Side-chain replacements in a minibinder against hemolysin-coregulated protein

Target, bacterial hemolysin-coregulated protein: MAIYIKYTSPTVDGDVTTQGFDKQIEVNSFQWGVGRGVGSPTGSSGNREASSPSVSEITVTKMLDNASGGLLKEALSSGGKAKLVISFTRTDGNGAVVYLEVTLTDTMISGYSLSSGGDRPSESVSFNFTKIEVKFTPQKSDGTAGSPFPVTYDLGLQKLS

Starting minibinder, 63 residues: SRLRIVLEFEQEDDGDPDSWIARLRIYNENTGELLELKIWPPDELEDAAMEFIRYFVRKLAPQ

Co-folded model of the target and the binder:
């Protein structure tokens, strides 16, 4: 199993050589959270009761690689135009197969830290974005891909589709 | 009340592709209390992704 990031606009290349993921960035952890109010309204018909979801930034950790300089440069810039595709893969007999794909639109690096405790430094990178698509592709019993199930949330519009 | 659902994938041994674990944590967002913790081993990581999608769809877009 591996998690890869394709970082574009601008392109930031990592060290991945896996077929289908060449020059992508490999990460060692992924964290994302969503919060939403689920309480009943107290007596107001004009109040929107379902509060807007609180969507956290995505945080990943990775070991130092070819992408580290570009990511630091992006963290120090005030951009916000990057597109990220985060691919969660399993290995079958013929290569890596994506079962979960997370696409981030208008992405800015909002947090970057580097620590060294051994031979290979590690990095923590947090991403702020305006839209997120999460696409799950189940595996059929015969090992082939099933129908994808995408969900998109636009943070600017507060709209799920 | 307000819930927070957190999905985490982590290599427990850095660089070991067989050491991945997935966790799903559900918090009371107002108090910070952990209400539920689910953990998936390396051979069940797709089940964790599917469980998160079910929460994401059901809690964010009730249909």
């Amino acid at each position: 199993m591996a998690i890869y990031i394709k970082y574009t606009s601008p392109t930031v290349d990592g060290d991945v050589t896996t077929q289908g993921f060449d020059k992508q960035i490999e990460v060692n952890s992924f964290q994302w959270g969503v919060g939403r109010g689920v309480g009943s309204p107290t007596g107001s018909s004009g109040n929107r009761e379902a509060s807007s979801p609180s969507v956290s930034e995505i945080t990943v950790t990775k070991m130092l690689d070819n992408a580290s300089g570009g990511l630091l440069k992006e963290a120090l810039s005030s951009g916000g135009k990057a597109k990220l595709v985060i691919s969660f893969t399993r290995t079958d007999g013929n290569g890596a197969v994506v079962y979960l794909e997370v696409t981030l639109t208008d992405t800015m690096i909002s947090g970057y830290s580097l620590s060294s405790g051994g031979d290979r430094p590690s990095e923590s990178v947090s991403f702020n974005f305006t839209k997120i698509e999460v696409k799950f592709t189940p595996q059929k019993s015969d090992g082939t891909a099933g129908s994808p199930f995408p969900v998109t949330y636009d943070l600017g519009l507060q709209k799920l589709s | 009340s307000r819930l927070r659902i957190v999905l985490e994938f982590e290599q427990e041994d850095d660089g070991d592709p067989d050491s991945w674990i997935a966790r799903l944590r559900i918090y009371n967002e107002n108090t910070g209390e952990l209400l539920e913790l689910k953990i998936w081993p390396p051979d069940e990581l797709e089940d964790a992704a599917m469980e998160f999608i079910r929460y994401f769809v059901r809690k964010l877009a009730p249909q």

The binder's first strand pairs with the target strand running from Asn28 to Arg36. Its helix covers a largely hydrophobic surface that includes target Trp32, Val34, Val134 and Phe136. All structures and binding effects described here are computed rather than measured. Each variant is made from and compared with the best design so far, called the parent.

Variant V6N/F9L/E46L alters binder Val6, which touches target Gln31 and Gly33; Phe9, which sits among target Met1, Ile3, Phe30 and Phe88; and Glu46, which forms a salt bridge with target Arg90. As a result, predicted affinity falls sharply. No reliable binding mode emerges. A smaller side chain at position 9 and removal of the salt bridge are both plausible causes.

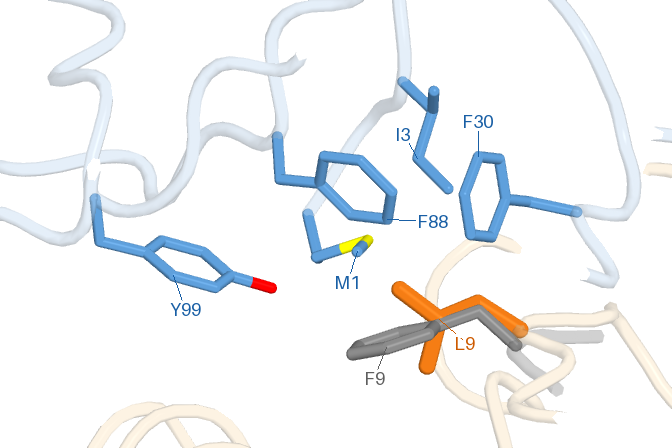
F9L on the parent's pose, with the old side chain gray, the new one orange, and target Met1, Ile3, Phe30, Phe88 and Tyr99 blue. Dashes in these pictures mark polar contacts in a single prediction; the text counts only contacts that most of the models share.

F9R/F52D replaces the same Phe9 along with binder Phe52, which rests on target Trp32. The predicted outcome is a large loss of affinity. The binder cannot be placed with confidence, probably because both replacements bring charges into hydrophobic surroundings.

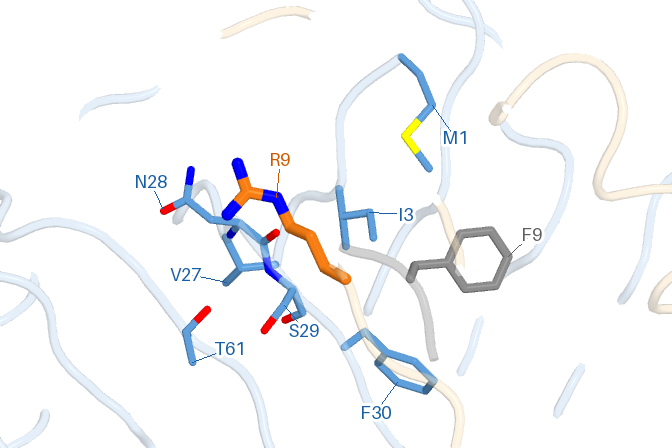
F9R on the parent's pose, near target Met1, Ile3 and Phe30.

L7Y/L45F/E46V changes binder Leu7, whose backbone pairs with target Trp32; Leu45, which touches target Met1; and the salt-bridging Glu46. Following these replacements, the modelled complex is far less stable. Its geometry is uncertain, but crowding by the larger rings or removal of the carboxylate could contribute.

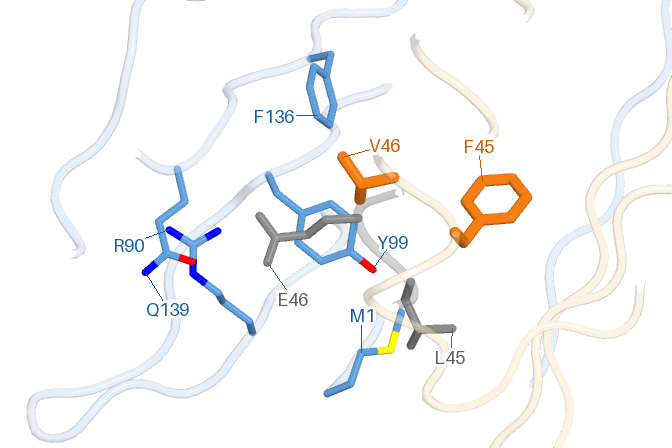
E46V and L45F on the parent's pose, near target Met1, Arg90 and Tyr99.

W20S removes a binder tryptophan that hydrogen-bonds to the target Met1 backbone and lies against target Ile3 and Val27 through Ser29. Predicted binding persists essentially unchanged. Ser20 only grazes Met1, but binder Pro17 now meets target Met1 and Ala2, which may compensate.

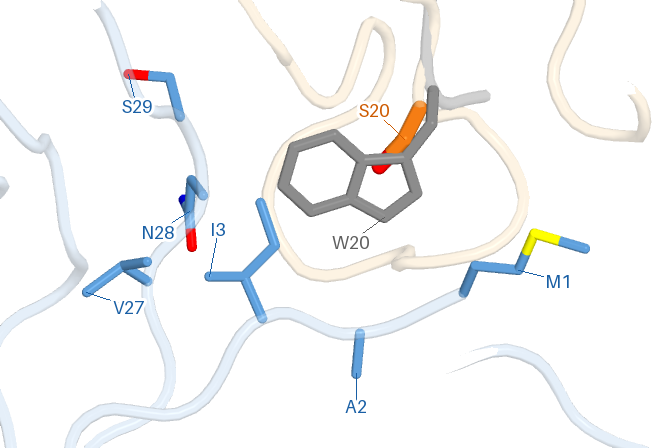
W20S beside target Met1, Ile3, Val27 and Asn28.

Q11N/M50K alters binder Gln11, which hydrogen-bonds to target Asn28, and Met50, which touches target Phe136. Computed affinity holds. Asn11 loses the side-chain hydrogen bond but keeps the backbone pairing, and Lys50 still reaches Phe136, presumably through its aliphatic stem.

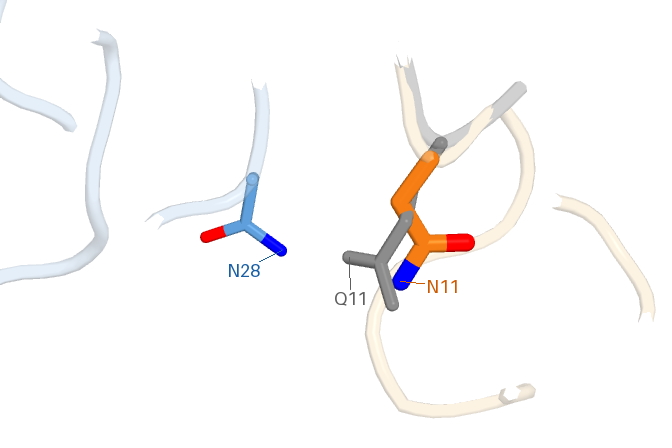
Q11N beside target Asn28.

R4L replaces a binder arginine lying over target Gly35. The predicted outcome is little change in affinity. Leu4 touches target Gly33 and Val34 instead, suggesting that a positive charge is dispensable here.

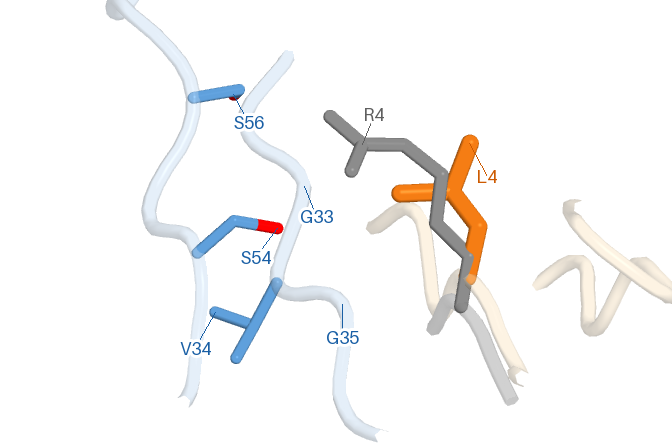
R4L near target Gly33, Val34 and Gly35.

K59L replaces a lysine of the binder helix whose backbone hydrogen-bonds to target Arg36. Following K59L, the modelled complex is far more stable, and this variant becomes the parent. Leu59 keeps that bond and adds contact with target Val34. Binder Ile5 also meets Val34, and Leu60 reaches target Tyr153. The leucine probably completes a hydrophobic cluster around Val34, shielding it from water better than a charged lysine can.

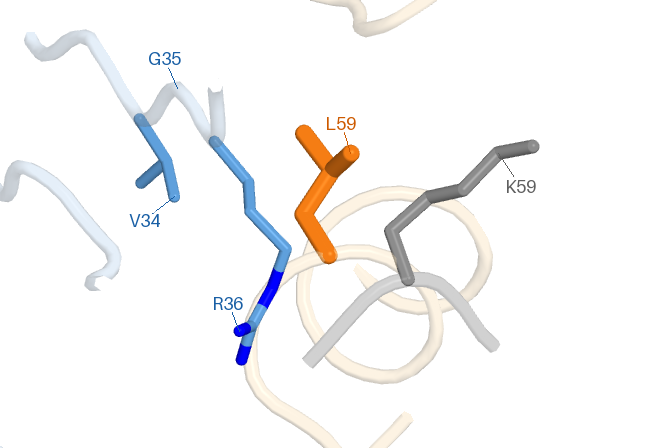
K59L beside target Val34, Gly35 and Arg36.

R2N/D14L changes two binder loop residues: Arg2, against target Gly37 and Val38, and Asp14, which scarcely reaches target Asn28 and Met63. Binding is predicted to improve, and both replacements are carried forward. Asn2 pairs its backbone with target Arg36, while Leu14 settles against Asn28 and Met63. Either the extended strand pairing or the added packing could account for the gain.

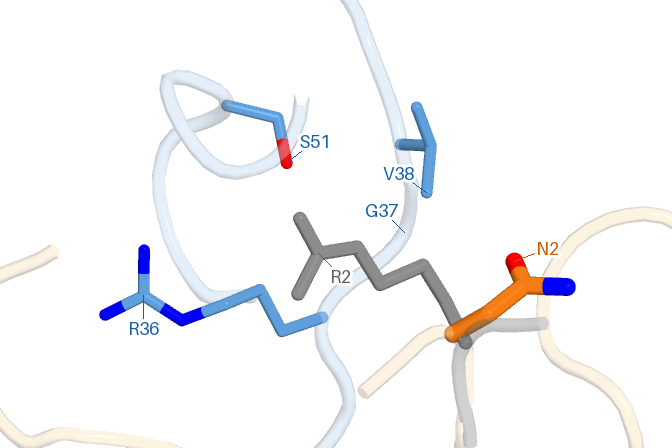
R2N near target Arg36, Gly37 and Val38.

A61G trims a binder loop residue whose backbone hydrogen-bonds to target Arg36. Predicted affinity stays about level. The bond survives, as expected for an interaction that needs no side chain.

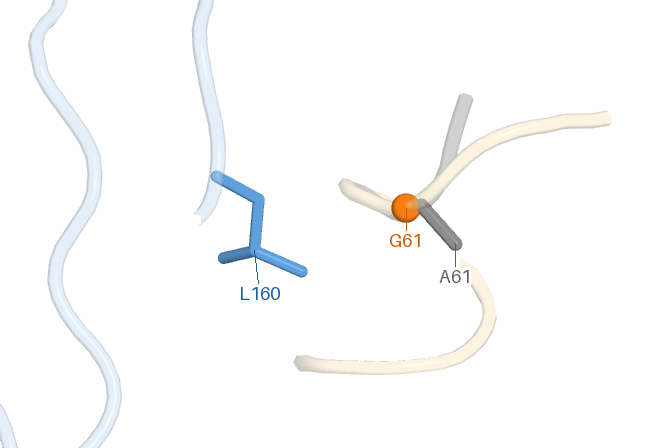
A61G near target Leu160.

I5M replaces binder Ile5, which both pairs with and leans on target Val34. The predicted outcome is no appreciable change in affinity. Met5 also reaches target Trp32, but binder Phe56 loses Val34, so packing seems merely redistributed.

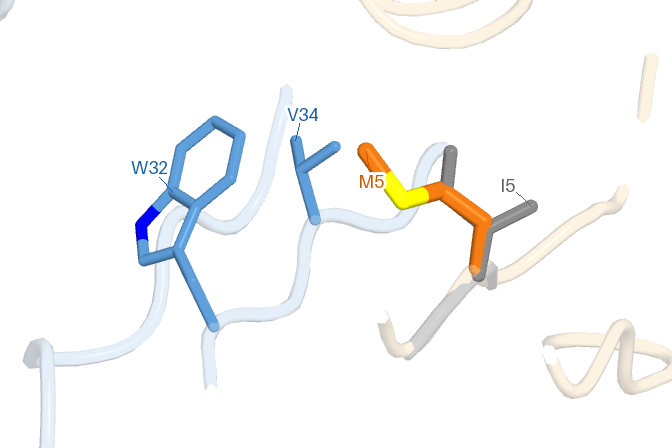
I5M beside target Trp32 and Val34.

R4E/L45D alters binder Arg4, which in this parent touches target Val34 and Gly35 and hydrogen-bonds to target Ser54, and binder Leu45, next to target Met1. With these replacements, the modelled complex is less stable. Glu4 retains only Gly35, and binder Asn2 loses its backbone pairing. Asp45 gains a hydrogen bond to target Tyr99, which may not repay the cost of partly burying a charge.

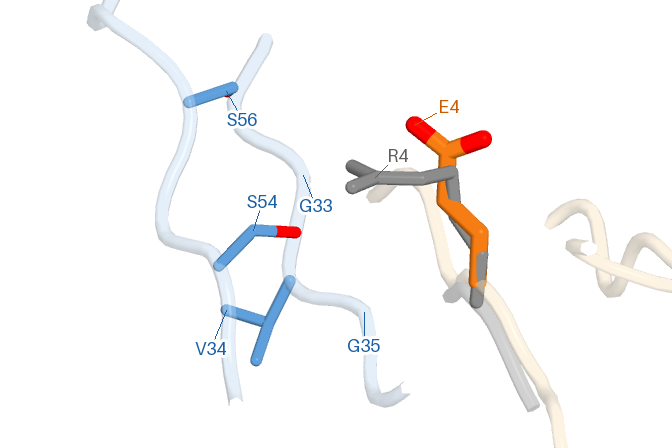
R4E near target Val34, Gly35 and Ser54.

F9Y/E29A/F56M changes binder Phe9, against target Met1, Ile3 and Phe88; Glu29, along target Gly35 to Gly37; and Phe56, on target Trp32, Val34, Val134 and Val151. Binding is expected to improve, and this variant becomes the parent. Tyr9 restores packing against target Phe30, lost with R2N/D14L. Ala29 largely withdraws from the target, and Met56 gives up only Val34. A better aromatic fit at position 9 may help, although no replacement is tested alone.

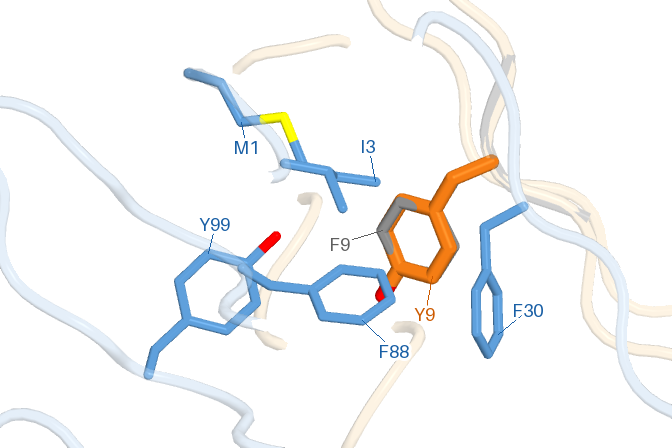
F9Y among target Met1, Ile3, Phe30 and Phe88.

L3T replaces a binder residue that pairs with the backbone of target Arg36. Computed affinity holds steady. Thr3 pairs in the same way, suggesting that the main chain does the work here.

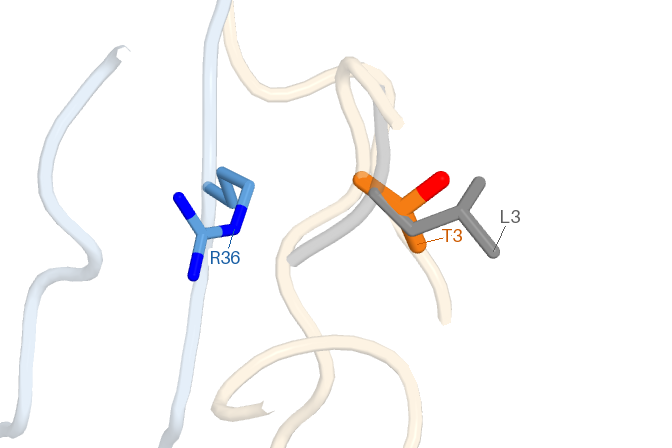
L3T beside target Arg36.

Q11M/E46A alters binder Gln11, the partner of target Asn28, and Glu46, which contacts target Arg90, Tyr99 and Phe136. The prediction is a large loss of affinity. The salt bridge disappears and the strand slips by two residues: Met11 pairs with target Phe30, and binder Ile5 with target Arg36. Methionine may be drawn toward target Ile3 and Phe88, which Tyr9 covers in the parent, while losing the salt bridge may make slipping easier.

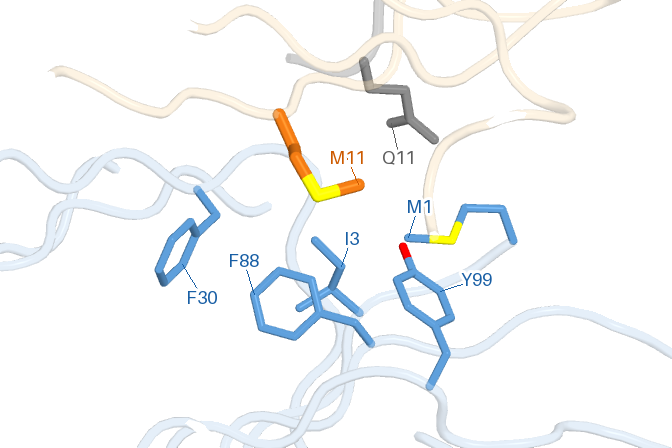
Q11M with the parent laid onto the variant's pose, near target Ile3, Phe30 and Phe88.

I5V/M56I changes binder Ile5, on target Val34, and Met56, on target Trp32, Val134 and Val151. Following these replacements, the modelled complex is about equally stable. Val5 keeps only its backbone pairing, while Ile56 touches Trp32 and Val34, perhaps covering what the shorter valine leaves open.

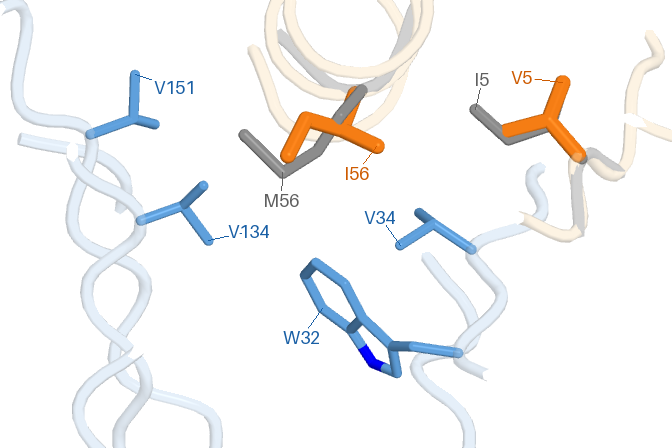
M56I and I5V near target Trp32, Val34, Val134 and Val151.

S1W/I5L/E8Y replaces binder Ile5, on target Val34, and two binder residues with only marginal contact: Ser1, near target Arg36, and Glu8, near target Phe30 and Gln31. Predicted binding deteriorates. Leu5 loses side-chain contact with Val34, Tyr8 meets Gln31, and Trp1 remains peripheral. Val5 lost the same contact without penalty, so the contacts do not clearly explain this result.

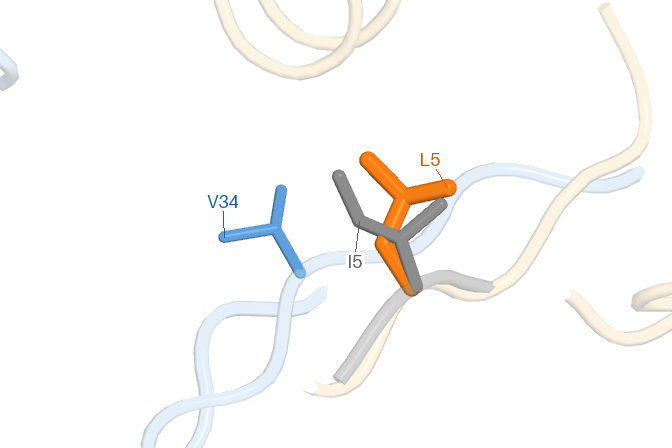
I5L beside target Val34.

R4K/I53F alters binder Arg4, over target Gly35, and Ile53, against target Val134, Phe136 and Phe149. The resulting predicted affinity is about the same. Lys4 keeps the arginine's contact. Phe53 gains target Val151 as binder Met56 loses it, apparently an even exchange.

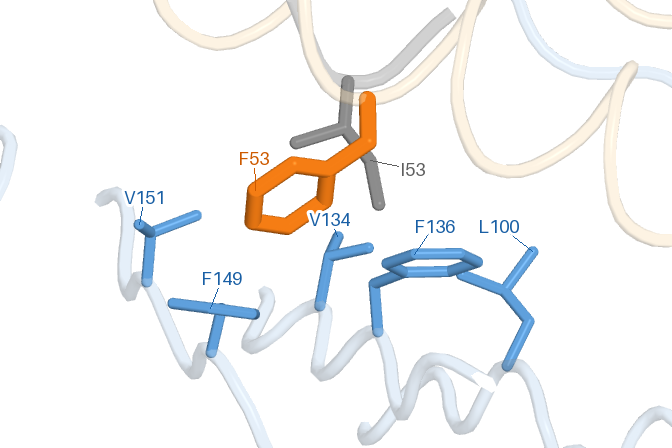
I53F among target Val134, Phe136, Phe149 and Val151.

The best design overall carries R2N/F9Y/D14L/E29A/F56M/K59L and is predicted to bind far better than the starting design. Its sequence is: SNLRIVLEYEQEDLGDPDSWIARLRIYNANTGELLELKIWPPDELEDAAMEFIRYMVRLLAPQ

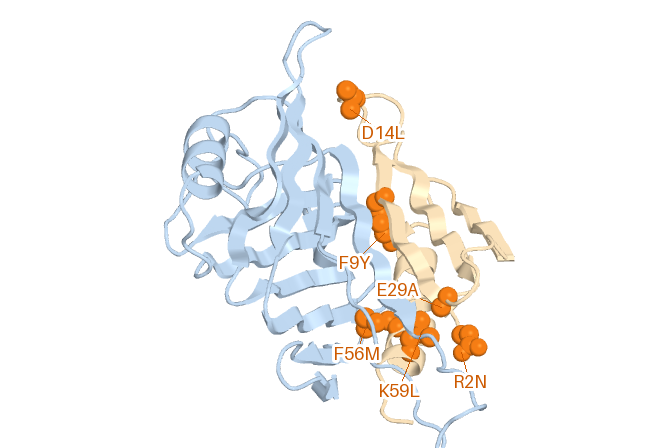
The final complex, with the target pale blue, the binder pale orange, and side chains that differ from the start as orange spheres.

The predictions favor a binder strand that pairs in register, with positions 3, 5, 7, 9 and 11 opposite target Arg36, Val34, Trp32, Phe30 and Asn28. They favor an aromatic ring at binder position 9, a polar amide at 11, and glutamate at 46 facing target Arg90. Every variant lacking that glutamate fares much worse, though each carries other replacements too. On the helix, hydrophobic side chains at 52, 53, 56, 59 and 60 cover the target sheet, and leucine at 59 beside target Val34 gives the clearest single gain. In the binder loops, Asn2 and Leu14 are favored as a pair.

Binder positions 3, 4, 20, 50 and 61 each tolerate a change, and extra reach at 5 or 53 brings no evident benefit. On the evidence of combined replacements, the predictions disfavor charges at 9 and 52, acidic residues at 4 and 45 together, and a hydrophobic residue at 11 that could pull the strand out of register.